Interviewer: The target is a HicB family antitoxin from Mesorhizobium, with this sequence: MMDKTAIRLVVFKDGDHYIAQALEVDIAAQGDTPEEASRRLGIALNAEARDAKAEGRNLLDLGPAPETVRVLYEDRVVSREQKMVA

The starting design is an 88-residue minibinder: AFELLAEAKETLARVKAEPSDDPDLIYLKDQLLTVVIRHKGALNIMEARGYPEEEIERVAQYMKRLFNYYLRKYRRVKREVEAAEAAS

Where do they meet?

Designer: The binder's second helix lies across target strands carrying Ile19 and Ala28 to Gln30, and reaches a helical patch around target Leu72. Its third helix passes the target's Asp26, Pro66, Glu48 and Asp51. All structures and binding outcomes here are computed by a model, not measured. Each variant is compared with the template, meaning the best design so far.

Interviewer: What happens with the binder replacements Met46 to Leu and Val59 to Ser?

Designer: Predicted binding is about the same, so the template stays. Leu46 still meets target Thr68 and trades Leu72 for Val71, while Ser59 loses target Val69 and only grazes Thr68. Contacts gained and lost nearby may roughly cancel.

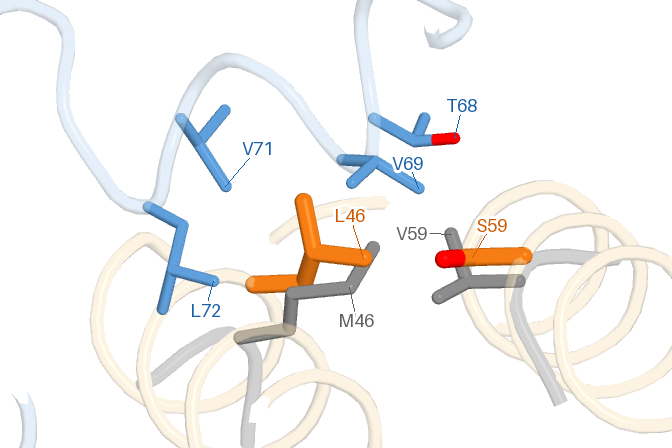
Met46 to Leu and Val59 to Ser near target Thr68, Val69, Val71 and Leu72, with old side chains gray, new ones orange and target residues blue. Throughout, dashed lines are the polar contacts of just the one model drawn; the description keeps to bonds found in a majority of the models.

Interviewer: What about Gln31 to Lys?

Designer: The modelled interface deteriorates. Lysine keeps glutamine's hydrogen bond to the backbone of target Ala28, so the local contacts don't explain the loss. A charge may be harder to accommodate there than a neutral amide.

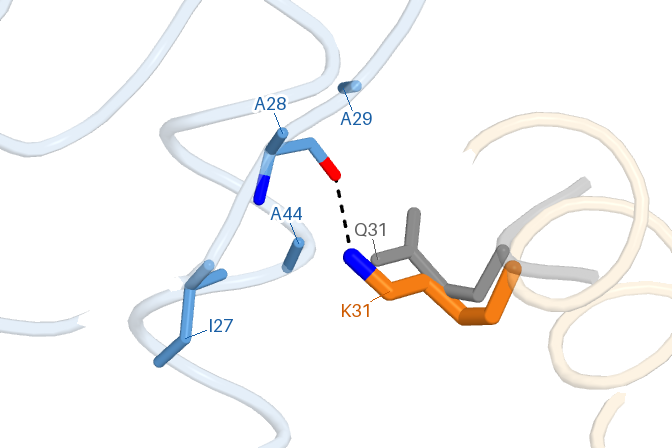
Gln31 to Lys beside target Ala28 and Ala29.

Interviewer: And Thr34 to Phe with Met46 to Gln?

Designer: That variant comes out far behind in the prediction. Thr34 fits against target Ala28 and Ala29 and hydrogen-bonds to the Gln30 backbone. Phenylalanine reaches target Ile19 but cannot make that side-chain bond. Gln46, meanwhile, lets go of target Thr68 and Leu72. Either replacement could be responsible.

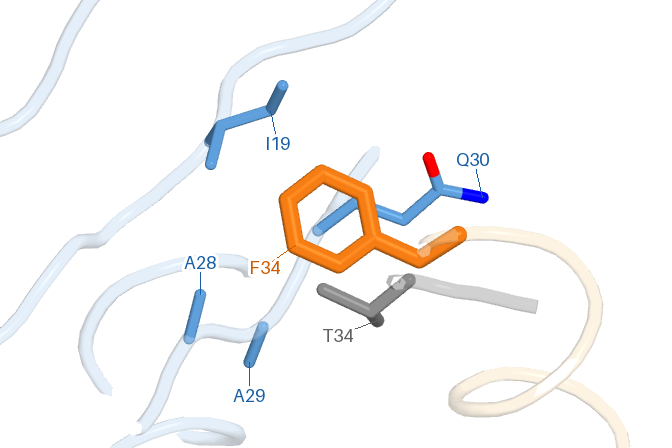
Thr34 to Phe among target Ile19, Ala28, Ala29 and Gln30.

Interviewer: How does Arg38 to Met fare?

Designer: It is predicted to bind better and becomes the template. Arginine touches target Phe12 and Val69, hydrogen-bonds to Gln21 and forms a salt bridge with Asp26. Methionine instead rests against target Ile19 and Ala28, with a backbone hydrogen bond to Tyr73. Binder Ile45 also gains contact with target Leu72. I infer that a flexible, nonpolar chain suits this spot better than a charged group that must shed water to enter.

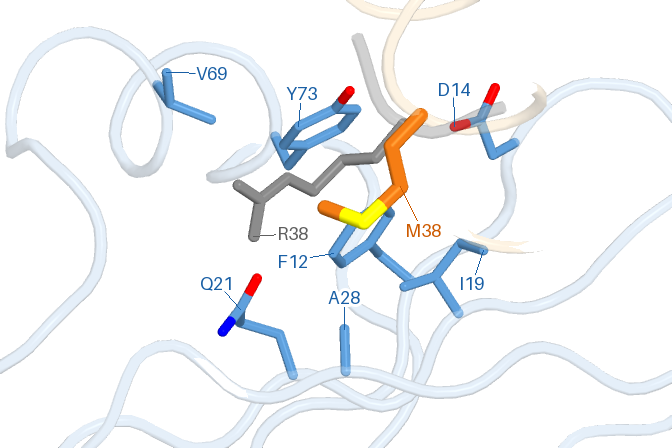
Arg38 to Met with target Phe12, Ile19, Gln21, Ala28 and Tyr73.

Interviewer: With Met38 in place, what do Glu55 to Gly and Tyr62 to Phe do?

Designer: They are predicted to impair binding severely. Phe62 stays against target Asp26 and Pro66, but loses Val69 and lacks the hydroxyl that bonds to Asp26. Glu55 only brushes target Thr68, though glycine could loosen the binder's helix. The pair leaves the cause uncertain.

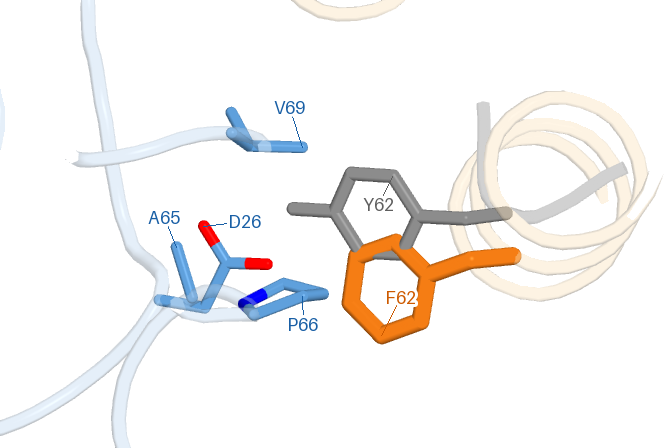
Tyr62 to Phe near target Asp26, Pro66 and Val69.

Interviewer: What comes of Ile45 to Ser with Arg49 to Phe?

Designer: This is expected to be a much weaker binder. Ile45 covers target Leu72, Tyr73 and Arg76, whereas little serine scarcely reaches Leu72. Phe49 leans on Leu72 but gives up arginine's hydrogen bond to that residue's backbone and its salt bridge with target Asp75. Both nonpolar and polar contacts go at once.

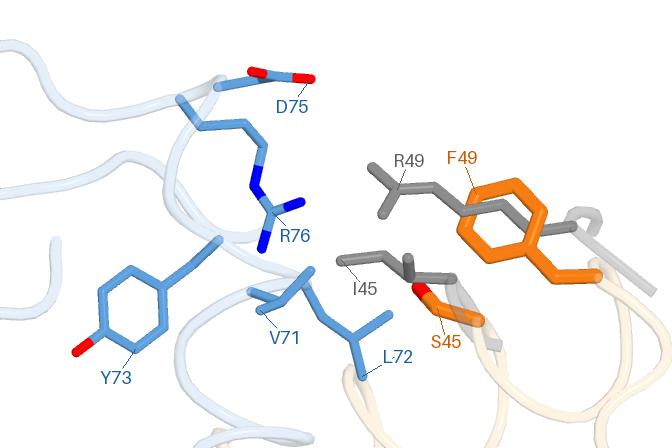
Ile45 to Ser and Arg49 to Phe by target Leu72, Tyr73, Asp75 and Arg76.

Interviewer: And Tyr69 to Pro?

Designer: The variant falls behind in the prediction. Tyrosine lies against target Glu48 and hydrogen-bonds to it, while proline makes no lasting contact. Proline also lacks the backbone NH that a helix uses, so it may distort the binder too.

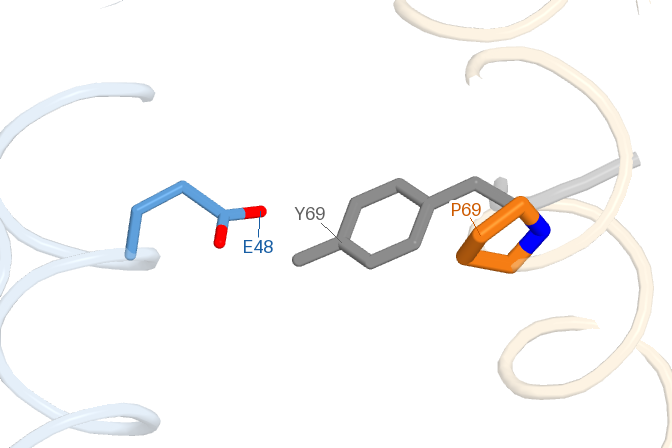
Tyr69 to Pro opposite target Glu48.

Interviewer: What does Tyr62 to Glu do?

Designer: The modelled interface deteriorates sharply. The bond to target Asp26 disappears, as does the ring's contact with Val69, leaving only a faint touch on Pro66. Glutamate also brings negative charge toward Asp26, which probably adds to the cost.

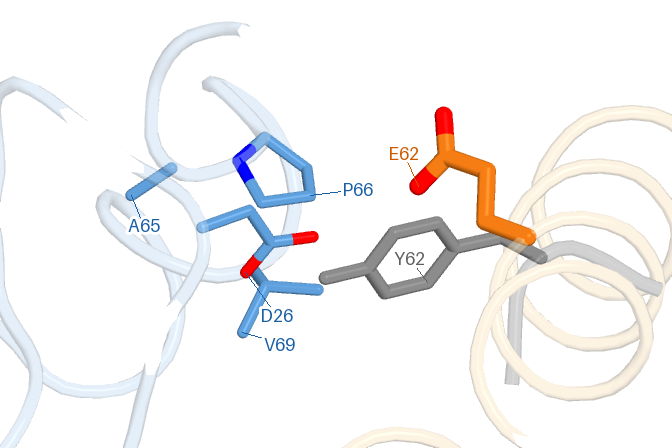
Tyr62 to Glu near target Asp26, Pro66 and Val69.

Interviewer: How about Ile37 to Gln together with Met38 to Gln?

Designer: The pair is predicted to bind far worse. Ile37 rests against target Asp14, His17, Ile19 and Gln30, and its replacement offers just a hydrogen bond to Gln30. Gln38 keeps target Ile19 and bonds to Gln21, but loses Ala28 and Tyr73. The new hydrogen bonds apparently cannot repay the lost nonpolar contact.

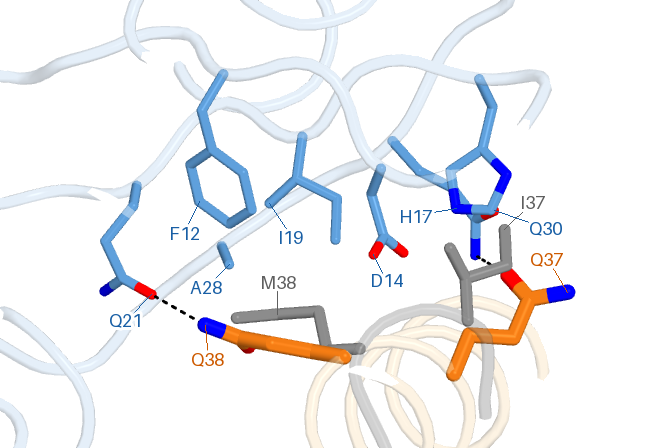
Ile37 to Gln and Met38 to Gln with target His17, Ile19, Gln21, Ala28 and Gln30.

Interviewer: What is the result of Ile45 to Lys?

Designer: It comes out far behind in the prediction. Lysine gains a salt bridge with target Asp14, but abandons Leu72 and Tyr73 and puts its charge close to Arg76. As with serine, this suggests the patch prefers a hydrophobic partner.

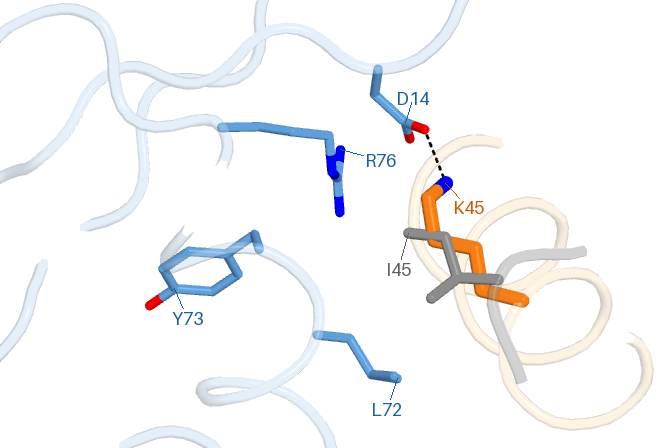
Ile45 to Lys among target Asp14, Leu72, Tyr73 and Arg76.

Interviewer: And Lys73 to Arg?

Designer: That is predicted to impair binding. Both side chains form salt bridges with target Glu48 and Asp51, and arginine adds contact with Asp51. Farther off, binder Thr34 loses its hold on target Gln30, and binder Ile37 leaves Asp14. The larger head group may shift the binder's seating, but the local contacts give no clear reason.

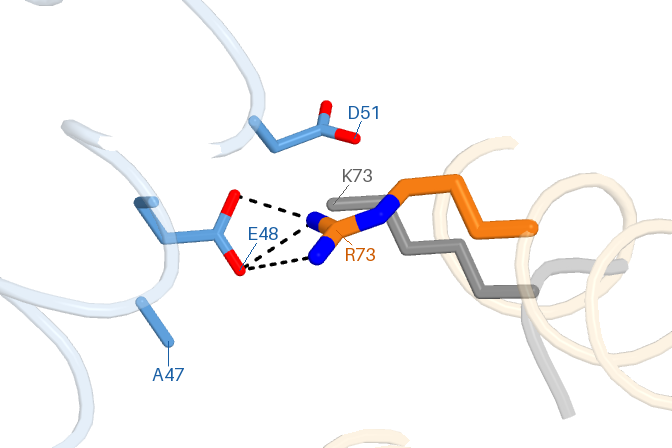
Lys73 to Arg facing target Glu48 and Asp51.

Interviewer: What about Tyr62 to Val with Leu66 to Arg?

Designer: A weaker binder is expected. Valine retains target Pro66 but loses Asp26 and Val69. Arg66 hydrogen-bonds to the backbone of target Asp26, a residue that leucine hardly reaches. That might offset some of the tyrosine's loss, though the effects cannot be separated.

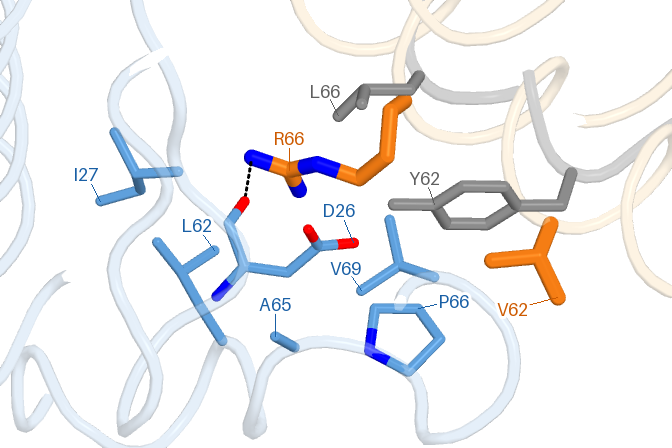
Tyr62 to Val and Leu66 to Arg near target Asp26, Pro66 and Val69.

Interviewer: How do Leu66 to Lys and Tyr69 to Arg fare?

Designer: The modelled interface improves, and both replacements enter the template. Lys66 turns a marginal contact with target Asp26 into a salt bridge. Arg69 exchanges tyrosine's hydrogen bond to target Glu48 for a salt bridge, despite lying near target Arg57. Matching these acidic residues with positive charges plausibly explains the gain, but neither replacement can take the credit alone.

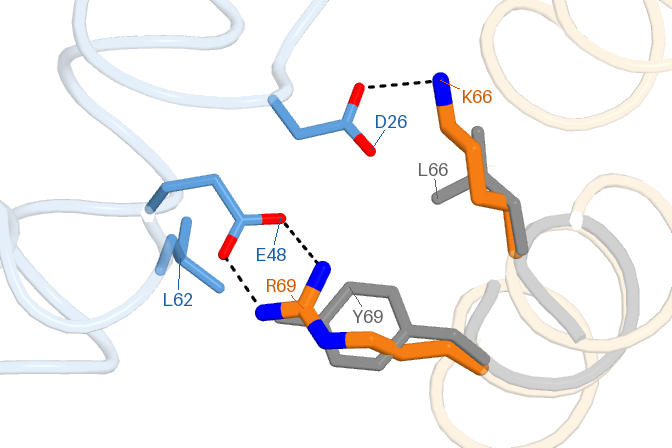
Leu66 to Lys and Tyr69 to Arg with target Asp26 and Glu48.

Interviewer: On that template, what do Asp30 to Gln and Arg49 to Glu do?

Designer: Predicted binding holds level, and neither is kept. The binder's new Gln30 hydrogen-bonds to target Arg40. Glu49 gives up target Asp75 and the Leu72 backbone, but pairs with Arg76. With opposite charges side by side on the target, position 49 seems able to find a partner either way.

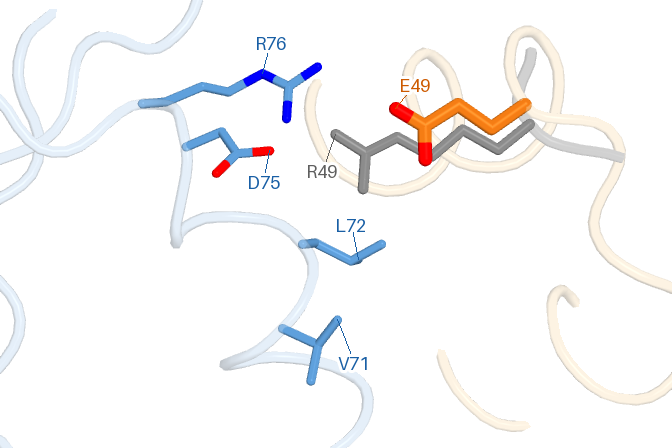
Arg49 to Glu near target Leu72, Asp75 and Arg76.

Interviewer: And Gln31 to Lys in this background?

Designer: Again it is predicted to bind worse. The hydrogen bond to the target's Ala28 backbone persists, and binder Asp30 even gains one to target Gln30. The contacts leave the loss unexplained, but the preference for glutamine holds across templates.

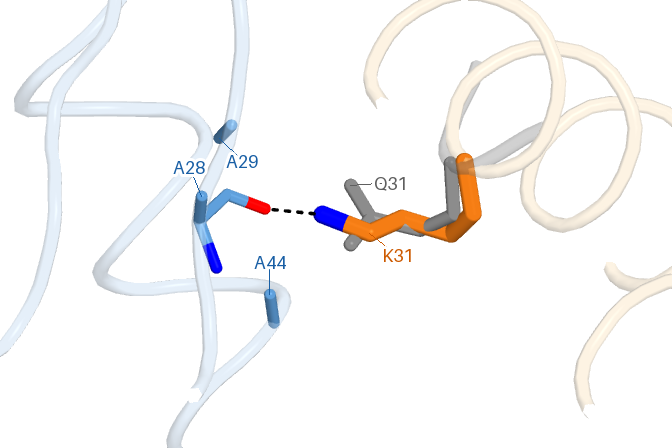
Gln31 to Lys by target Ala28, Ala29 and Ala44.

Interviewer: What happens with Asp24 to Glu and Arg49 to Phe?

Designer: The prediction is essentially unchanged, so the template stays. Asp24 only skims target Arg50, and neither new residue holds a consistent contact. Arg49's bonds therefore look dispensable, which points to Ile45 to Ser as the likelier cause of the earlier large drop. That is tentative, since the template differs and binder Ile45 also loses target Leu72 and Tyr73 here.

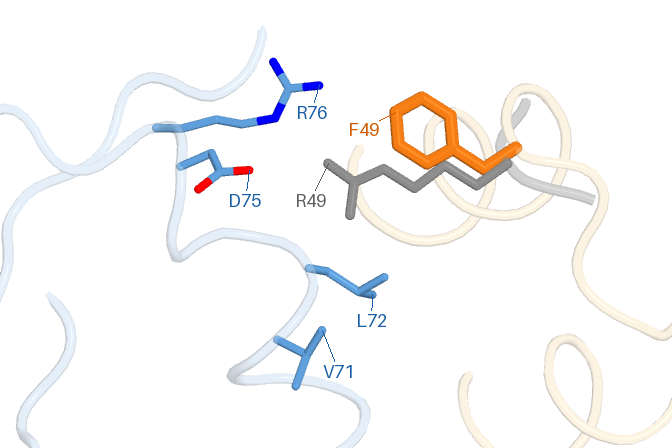
Arg49 to Phe beside target Leu72, Asp75 and Arg76.

Interviewer: What about Gln31 to Tyr with Tyr62 to Leu?

Designer: Together they are expected to make a far weaker binder. Tyr31 touches target Ala28 without the backbone hydrogen bond. Leu62 keeps only target Pro66, and binder Arg69 loses its salt bridge with target Glu48. Both positions surrender a hydrogen bond, so both may contribute.

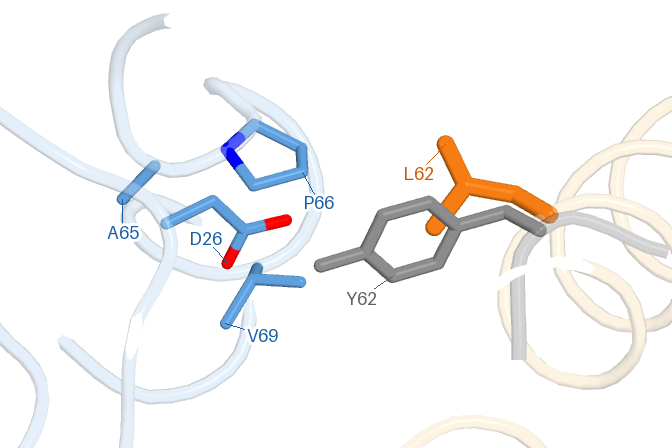
Tyr62 to Leu near target Asp26, Pro66 and Val69.

Interviewer: And Met63 to Phe?

Designer: The modelled interface is about as good as before, and the replacement isn't carried forward. Either side chain only grazes target Val69, so the ring seems to have little to work with.

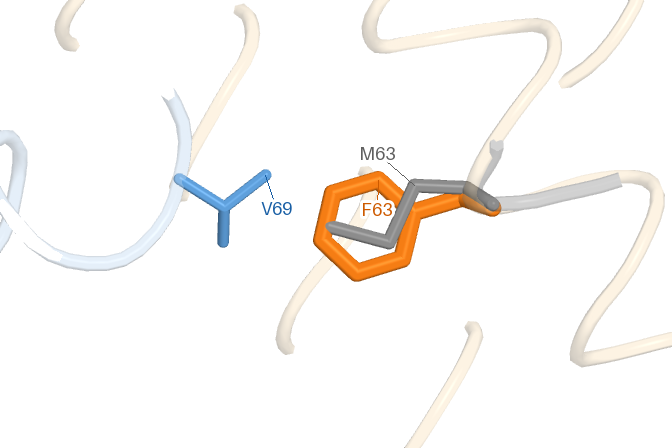
Met63 to Phe near target Val69.

Interviewer: How does Gln31 to His with Ala42 to Leu turn out?

Designer: It lands far behind in the prediction. Histidine preserves the bond to the target's Ala28 backbone. Leu42 reaches target Val69, Leu72 and Tyr73, where alanine makes little contact, while binder Arg49 loses its bond to the Leu72 backbone. Leucine may crowd the interface or histidine may fit poorly; the contacts don't settle it.

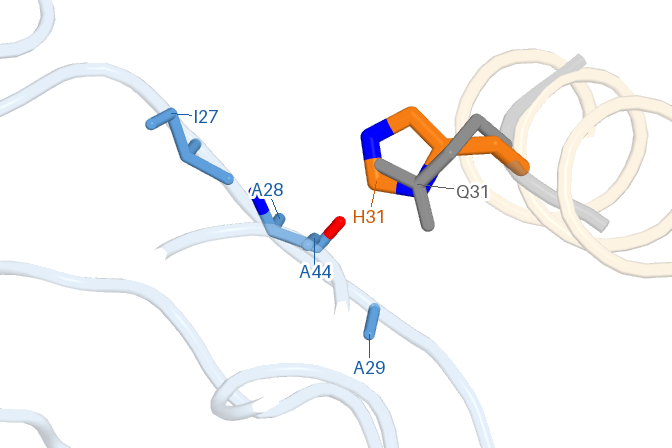
Gln31 to His beside target Ala28 and Ala29.

Interviewer: Which design is best overall?

Designer: The one carrying Arg38 to Met, Leu66 to Lys and Tyr69 to Arg. It is predicted to bind far better than the starting design, with a confidently modelled interface. Its sequence is: AFELLAEAKETLARVKAEPSDDPDLIYLKDQLLTVVIMHKGALNIMEARGYPEEEIERVAQYMKRKFNRYLRKYRRVKREVEAAEAAS

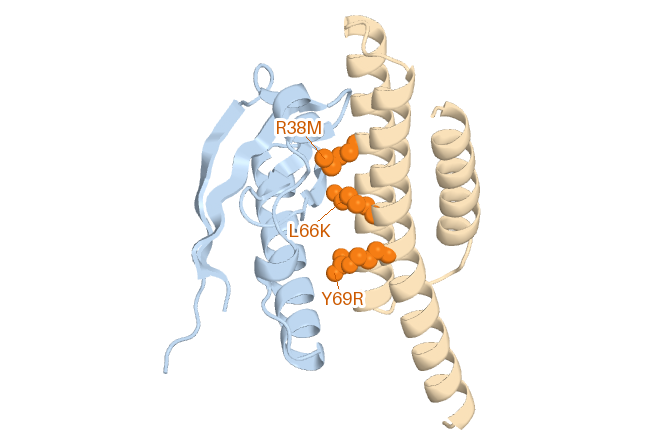
The final complex, with the target pale blue, the binder pale orange and side chains that differ from the start as orange spheres.

Interviewer: So what does this target want from a binder?

Designer: The predictions favor nonpolar side chains along the binder's second helix: Met38 against target Ile19 and Ala28, Ile45 against Leu72 and Tyr73, and probably Ile37 by His17. Beside them, they favor neutral Gln31 and, less certainly, small Thr34 for hydrogen bonds to the target's strand backbone.

On the third helix, they favor Tyr62, whose ring covers target Pro66 and Val69 while its hydroxyl bonds to Asp26. Every variant replacing it is predicted to bind worse. They also favor positive charges facing the target's acids: Lys66 and Arg69 as a pair, toward Asp26 and Glu48, and lysine over arginine at 73, toward Glu48 and Asp51.

Binder positions 49 and 63 look tolerant. The things to avoid are lysine at 31 or 45, glutamate at 62, proline at 69, and trading nonpolar contact at 37 and 38 for polar bonds. Extra bulk at 34 or 42 is suspect, though seen only alongside other replacements.